An aspartate on a β-strand, with valine, alanine and leucine side chains nearby, sets a negative charge in the midst of this binding site. The target is a bacterial SRPBCC family protein, and the binder is an 84-residue minibinder that meets it with two helices and the loop between them.

The target sequence is: MASVVKSFITSAPLDAVWDALRAVDQLHTRLVPGFVVDTAMDGHTRLVTFASGAIVREPLITVDDDLHRVVWTSEGGATTHYNGVARASAHPDGTEVEWSADFLPDDVRDHIERAMAAGIGAMKATLDLLADSPRPDVTTPGSGQTMQNSLPSGSRKTT

The starting binder is: HNEEDEDDEEEREEIRELIRRLERELRRLEEEKQRLREEVMKLFKEGKGFSYIQPDEISEELFEVIEEVNKIRRLLAELYAELQ

This is the structural model for those sequences.
């Protein structure tokens, strides 16, 4: 059995990071947009579509609000056995996020590592935006426009 | 500011009309996406849900519909922001 572990630090607070991690049915919007393009639920299993075109089933094993830990397995991809774990923990500089996978066969390790590297990149980019937002219960007073793809910033009005 | 806003209101109404068309198309595509998801889930139960080496036609069709849904959702988000 082979293993891959990836981690990063984000300045986003632990509760905001965990809120994103525990939204297991919203991978493509809340956690790893651009790495995952769709997430559908079938009971406690998610059907995950990756930007690569790969589609897998991911049975969810645990969502633990006390440990800030999500555990899942994967079916229909490159592995014959897979145990994935995502966990958030407090860190002096914000929150540490760790994604680990244990899998068979051993010879897909480089493939899994590359996919996890891409996933970690998308995850960090997304979670770092939570550090820049006010608390979710405060307004985002955007007032700028107006760009195509914008996060709202101040000036949306033109009058 | 009565005199300044004729062009702005015409533009806003054009945006509202585009939103309505995109929302109708989004509803249609979301239904098709759901149908294709169910077909793919059925193939998984039959041991045929792999698309990692050579995607089958159903997996390719689902991926294309997902991409179009996501594009329309992003465009709608921008258009809603323009009306705020």
């Amino acid at each position: 059995m082979a293993s891959v572990v990836k981690s990063f630090i984000t300045s986003a607070p632990l509760d905001a990071v965990w809120d994103a991690l525990r939204a297991v049915d919203q991978l493509h919007t809340r956690l790893v947009p651009g790495f995952v393009v769709d997430t559908a639920m079938d009971g406690h299993t998610r059907l995950v579509t990756f930007a690569s075109g790969a589609i897998v089933r991911e049975p969810l094993i645990t969502v633990d609000d006390d440990l800030h830990r999500v555990v899942w397995t994967s079916e229909g991809g490159a592995t014959t056995h897979y145990n994935g774990v995502a966990r958030a923990s407090a860190h002096p500089d914000g929150t540490e996020v760790e994604w680990s996978a244990d899998f068979l066969p051993d010879d897909v390790r480089d493939h899994i590592e590359r996919a996890m590297a891409a996933g970690i990149g998308a995850m960090k980019a997304t979670l770092d935006l939570l550090a820049d937002s006010p608390r979710p219960d405060v307004t985002t007073p955007g007032s700028g426009q107006t760009m195509q793809n914008s996060l709202p910033s101040g000036s949306r009005k033109t009058t | 500011h009565n005199e300044e806003d004729e062009d702005d209101e015409e533009e806003r109404e054009e945006i509202r009309e585009l939103i309505r068309r995109l929302e109708r198309e989004l509803r249609r595509l979301e239904e098709e996406k759901q149908r294709l998801r169910e077909e793919v889930m059925k193939l998984f139960k039959e041991g045929k849900g792999f698309s990692y080496i050579q995607p089958d036609e159903i997996s390719e069709e689902l991926f294309e519909v997902i991409e179009e849904v996501n594009k329309i959702r992003r465009l709608l988000a921008e258009l809603y922001a323009e009306l705020q």

All structures here are computed, and each reported effect rests on how a model rates the predicted interface, with nothing measured. Every trial alters the parent, meaning the best design so far.

The first trial, S51E, replaces a serine in the binder's loop that has no steady contact with the target. In the S51E variant, the association is predicted to be weaker than in the parent. The model cannot place this binder with confidence. A larger, charged side chain may suit the loop poorly, but the contacts offer no explanation.

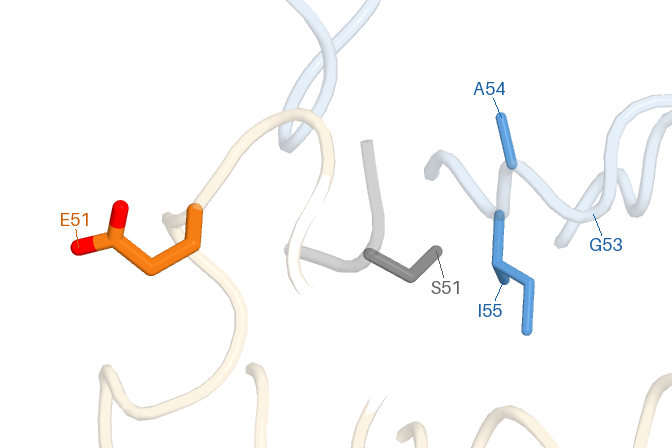
S51E is overlaid on the parent's pose near target G53, A54 and I55, with the old side chain gray, the new one orange and target residues blue. The close-ups each come from a single predicted structure, whose polar contacts are dashed; a bond that most other predictions lack is treated as absent in the text.

E78T changes a glutamate on the binder's second helix that also lacks a lasting contact. The call for E78T is that predicted binding is flat. The pose shifts, but threonine finds no partner either, and the starting design remains the parent.

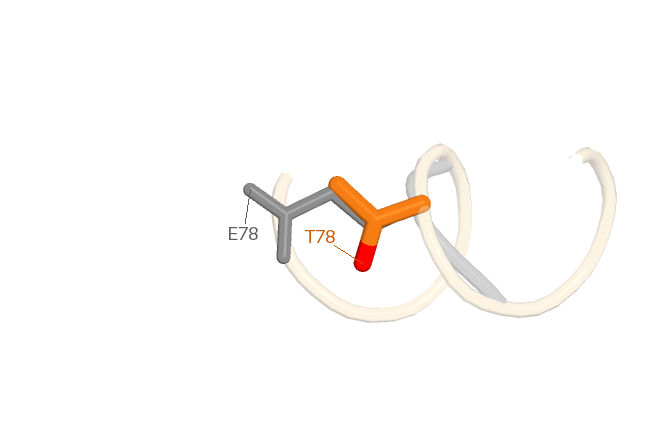
E78T is shown with the old binder overlaid on the new pose and no target residue in range.

S59K lengthens a second-helix serine that only grazes target I55. Predicted binding after S59K improves greatly. The lysine rests against I55, and the binder settles into a shifted pose. The methylene groups of lysine probably supply a nonpolar surface that serine is too short to offer. This variant becomes the parent.

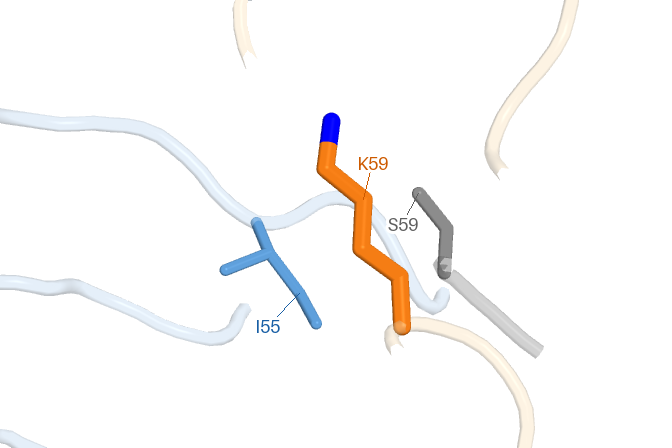
S59K is shown beside target I55.

R73Q removes a positive charge farther along that helix, where the arginine holds no steady contact. In the model, R73Q seems to leave affinity intact. Glutamine is equally unengaged, and the contact between binder L62 and target I55 lapses without evident cost. The parent is unchanged.

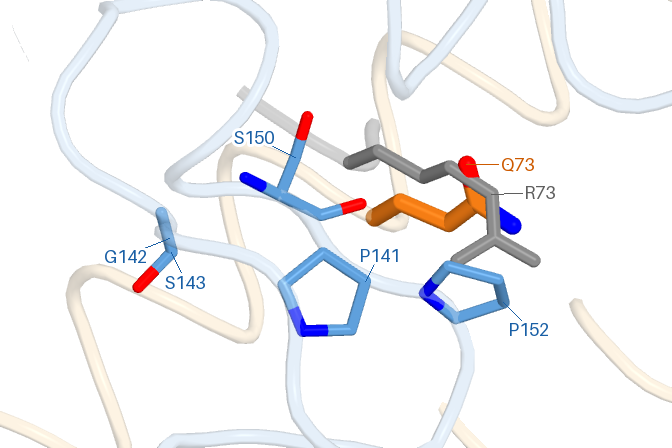
R73Q is shown with target P141, G142, S143, S150 and P152.

K59M exchanges the binder lysine lying against target I55 for an uncharged chain of similar length. After K59M, the binder is expected to hold the target about as tightly as the parent does. Methionine covers I55 too, while binder F44 gains target G76 and binder F50 loses target E75. Reach and nonpolar surface thus appear to matter more here than charge. The lysine stays.

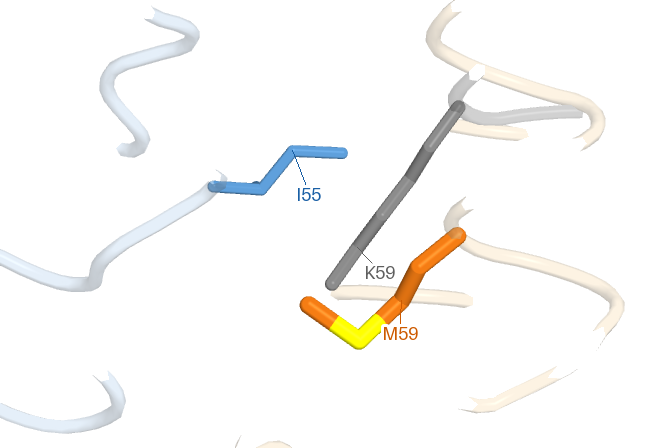
K59M is shown beside target I55.

R37F alters a first-helix arginine that forms a salt bridge with target D38, donates a hydrogen bond to the backbone of target T39 and leans on target A40. In the R37F variant, the computed interaction is far weaker than in the parent. No reliable pose emerges. A phenyl ring can supply neither the charge nor the hydrogen bond, which likely accounts for the loss.

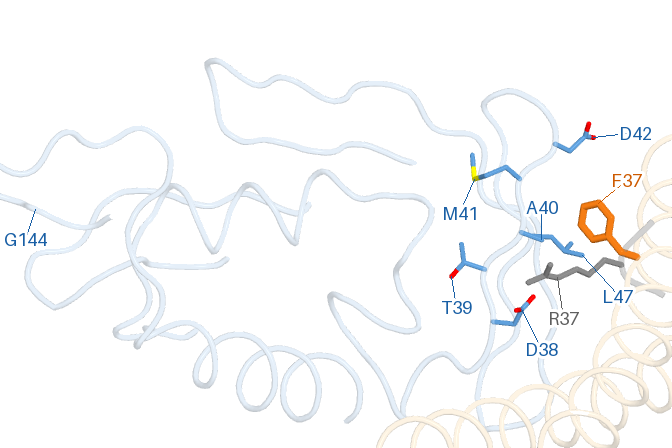
R37F is shown with target D38, T39, A40, M41, D42 and L47.

R73M puts a nonpolar side chain in place of the binder's unengaged R73. For R73M, modelled binding comes out level with the parent. Methionine does reach target L151, but touching that part of the chain brings no apparent benefit, and the mutation is not kept.

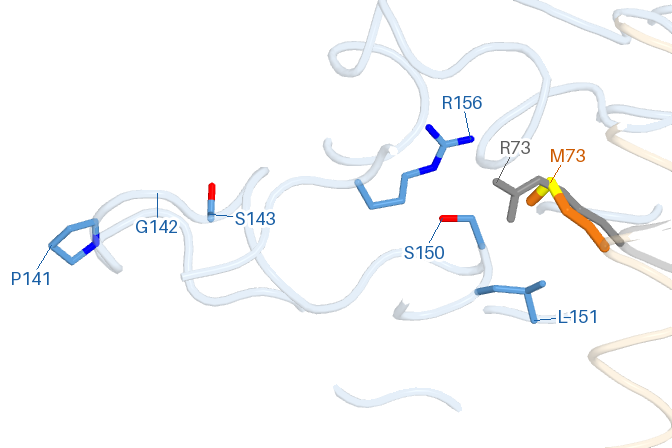
R73M is shown with target residues including P141, S150, L151 and R156.

I66Y introduces an aromatic ring where a second-helix isoleucine sits against target V37, D38 and T49. Predicted binding deteriorates sharply after I66Y. The binder's placement becomes uncertain. Tyrosine is plausibly too bulky for a spot where the helix lies close to the target's strands.

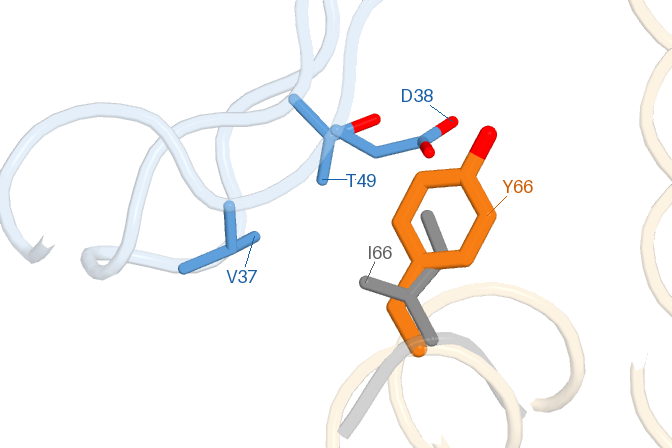
I66Y is overlaid on the parent's pose beside target V37, D38 and T49.

Q84N shortens the binder's C-terminal residue, which has no regular partner on the target. Q84N seems to leave computed affinity where it was. Asparagine also stays clear of the target. Binder F44 picks up target G76, as it does with K59M, again without a gain, and the parent stands.

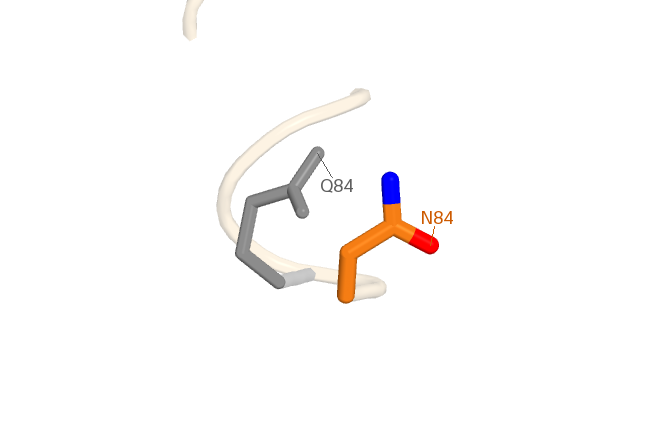
Q84N is shown with no target residue in range.

Y52M replaces a tyrosine in the binder's loop that lies on target G77 and A78. After Y52M, the predicted grip is about as tight as the parent's. Methionine makes no stable contact, and binder F50 lets go of target E75, so these loop contacts appear to contribute little. The tyrosine is retained.

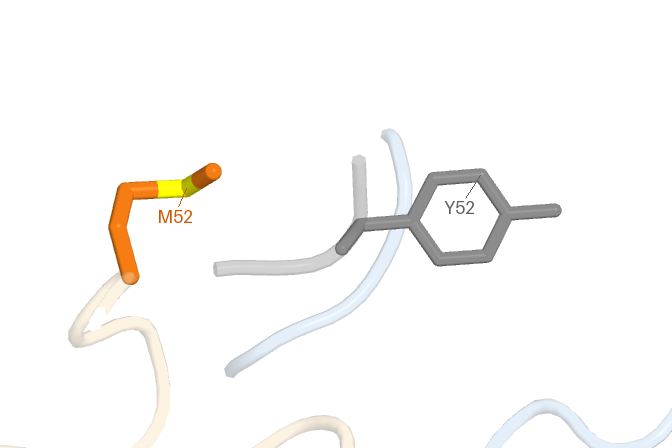
Y52M is shown with the old binder overlaid on the new pose and no target residue in range.

R37K keeps the positive charge of the binder arginine that engages target D38, T39 and A40. In the R37K variant, the modelled association is much weaker than in the parent. As with phenylalanine, the model finds no dependable pose. Charge alone is apparently insufficient: arginine's longer reach and flat guanidinium group may let it serve the carboxylate and the backbone at once.

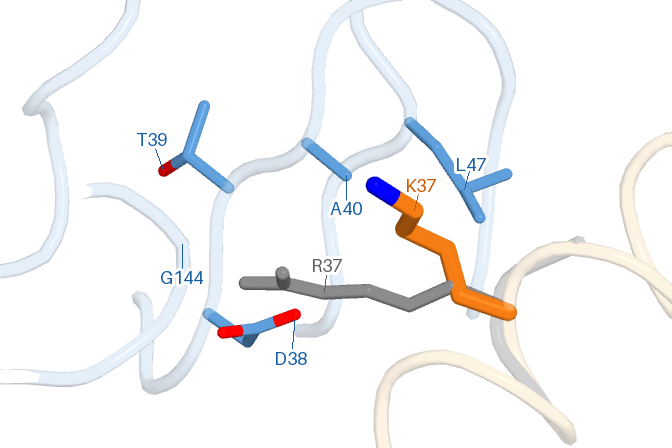
R37K is overlaid on the parent's pose near target D38, T39, A40 and L47.

I66V trims one carbon from the binder isoleucine that touches target V37, D38 and T49. The call for I66V is that predicted binding is up. Valine keeps V37 and D38 but gives up T49, and binder K59 gains a hydrogen bond to the backbone of target I55. The smaller side chain may let the helix seat better, a reading that also fits the result with tyrosine. This variant, carrying S59K and I66V, becomes the parent.

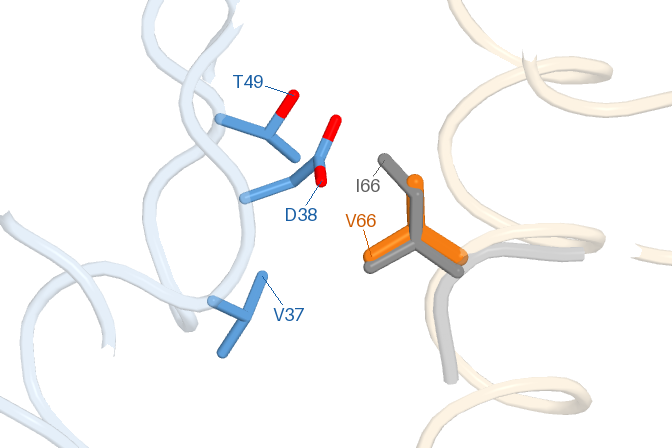
I66V is shown with target V37, D38 and T49.

E61A cuts back a second-helix glutamate with no persistent contact to the target. Computed binding deteriorates after E61A. Alanine makes no contact either, so the interface leaves the decline unexplained, and the glutamate stays.

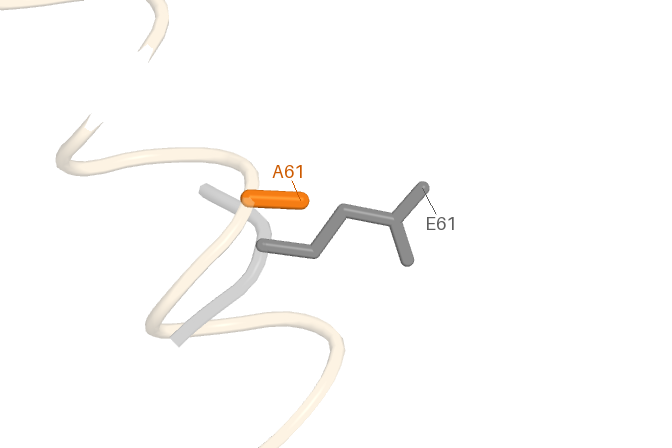
E61A is shown with no target residue in range.

F63Y adds a hydroxyl to the binder phenylalanine that covers target T49, A51 and G53. F63Y seems to preserve predicted affinity. The ring remains on T49 and G53, and the tyrosine hydrogen-bonds to the backbone of A51, while binder R37 loses its hydrogen bond to target T39. Gain and loss may cancel, and the parent keeps phenylalanine.

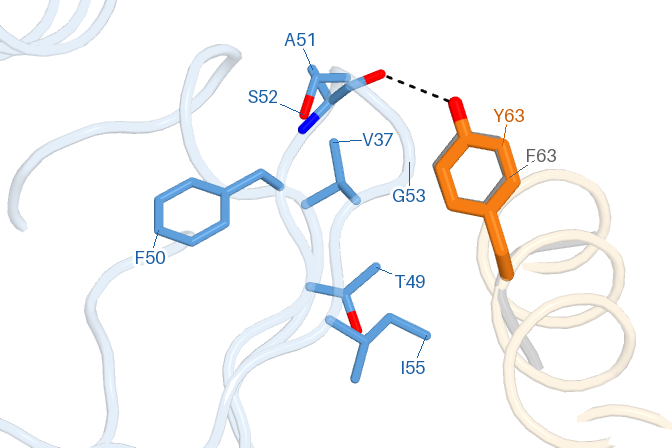
F63Y is shown with target V37, T49, F50, A51, S52, G53 and I55.

V69I enlarges a second-helix valine that has no steady contact with the target. After V69I, the binder is predicted to hold on more loosely than the parent does. Isoleucine gains no partner, and the neighboring binder N70 loses its hydrogen bond to the backbone of target V37. The added bulk may disturb the helix's position, and the mutation is dropped.

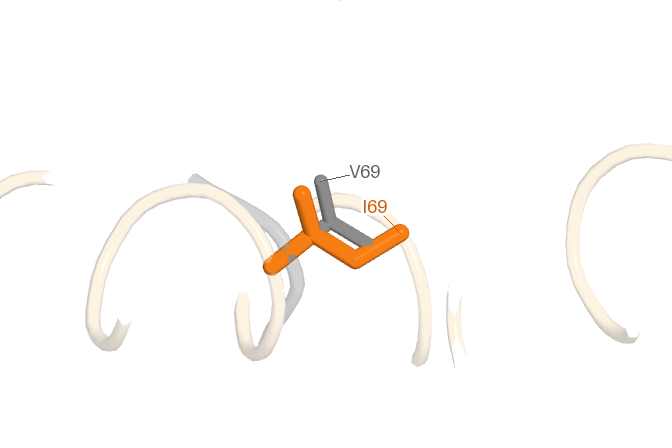
V69I is shown with no target residue in range.

F63L substitutes a branched aliphatic side chain for the binder ring lying over target T49, A51 and G53. In the F63L variant, the predicted interaction is far weaker than in the parent. Leucine touches G53 and I55 but leaves T49 and A51. Binder K59 also loses its hydrogen bond to I55, and binder F50 its contact with target E75. Since tyrosine is tolerated, this patch of small residues probably needs the broad face of an aromatic ring.

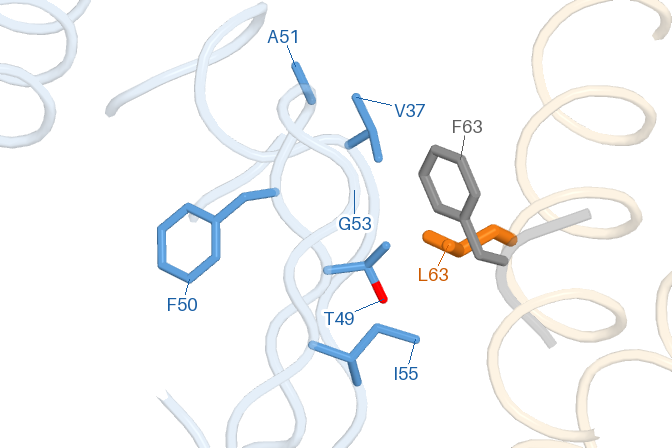
F63L is shown with target V37, T49, F50, A51, G53 and I55.

The best design overall carries S59K and I66V. Its interface is modelled with confidence, and it is predicted to bind far better than the starting binder.

Its sequence is: HNEEDEDDEEEREEIRELIRRLERELRRLEEEKQRLREEVMKLFKEGKGFSYIQPDEIKEELFEVVEEVNKIRRLLAELYAELQ

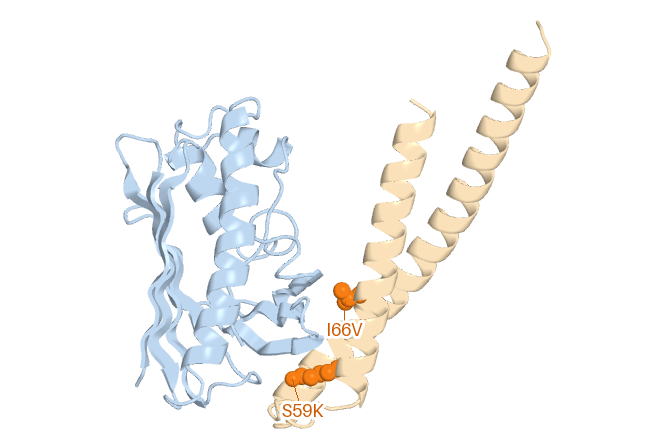
The final complex shows the target in pale blue and the binder in pale orange, with the side chains at mutated positions 59 and 66 as orange spheres.

For this target, the predictions favor arginine at binder position 37, pairing with target D38 and reaching the backbone of T39. On the second helix they favor a long side chain at 59, lysine or methionine, against target I55; an aromatic ring at 63 over target T49 and G53; and a compact valine at 66 against target V37 and D38.

Other contacts support this arrangement, although no trial mutates them. Binder K33 and K45 form salt bridges with target D38 and D42, respectively. Binder V40, M41 and F44 gather around target L47, and binder N70 hydrogen-bonds to the backbone of target V37. Binder positions 52, 73, 78 and 84 tolerate the substitutions tried.

The predictions argue against lysine or phenylalanine at binder position 37, leucine at 63 and a large ring at 66. They also disfavor S51E, E61A and V69I, so a binder residue with no steady contact to the target is not necessarily free to change.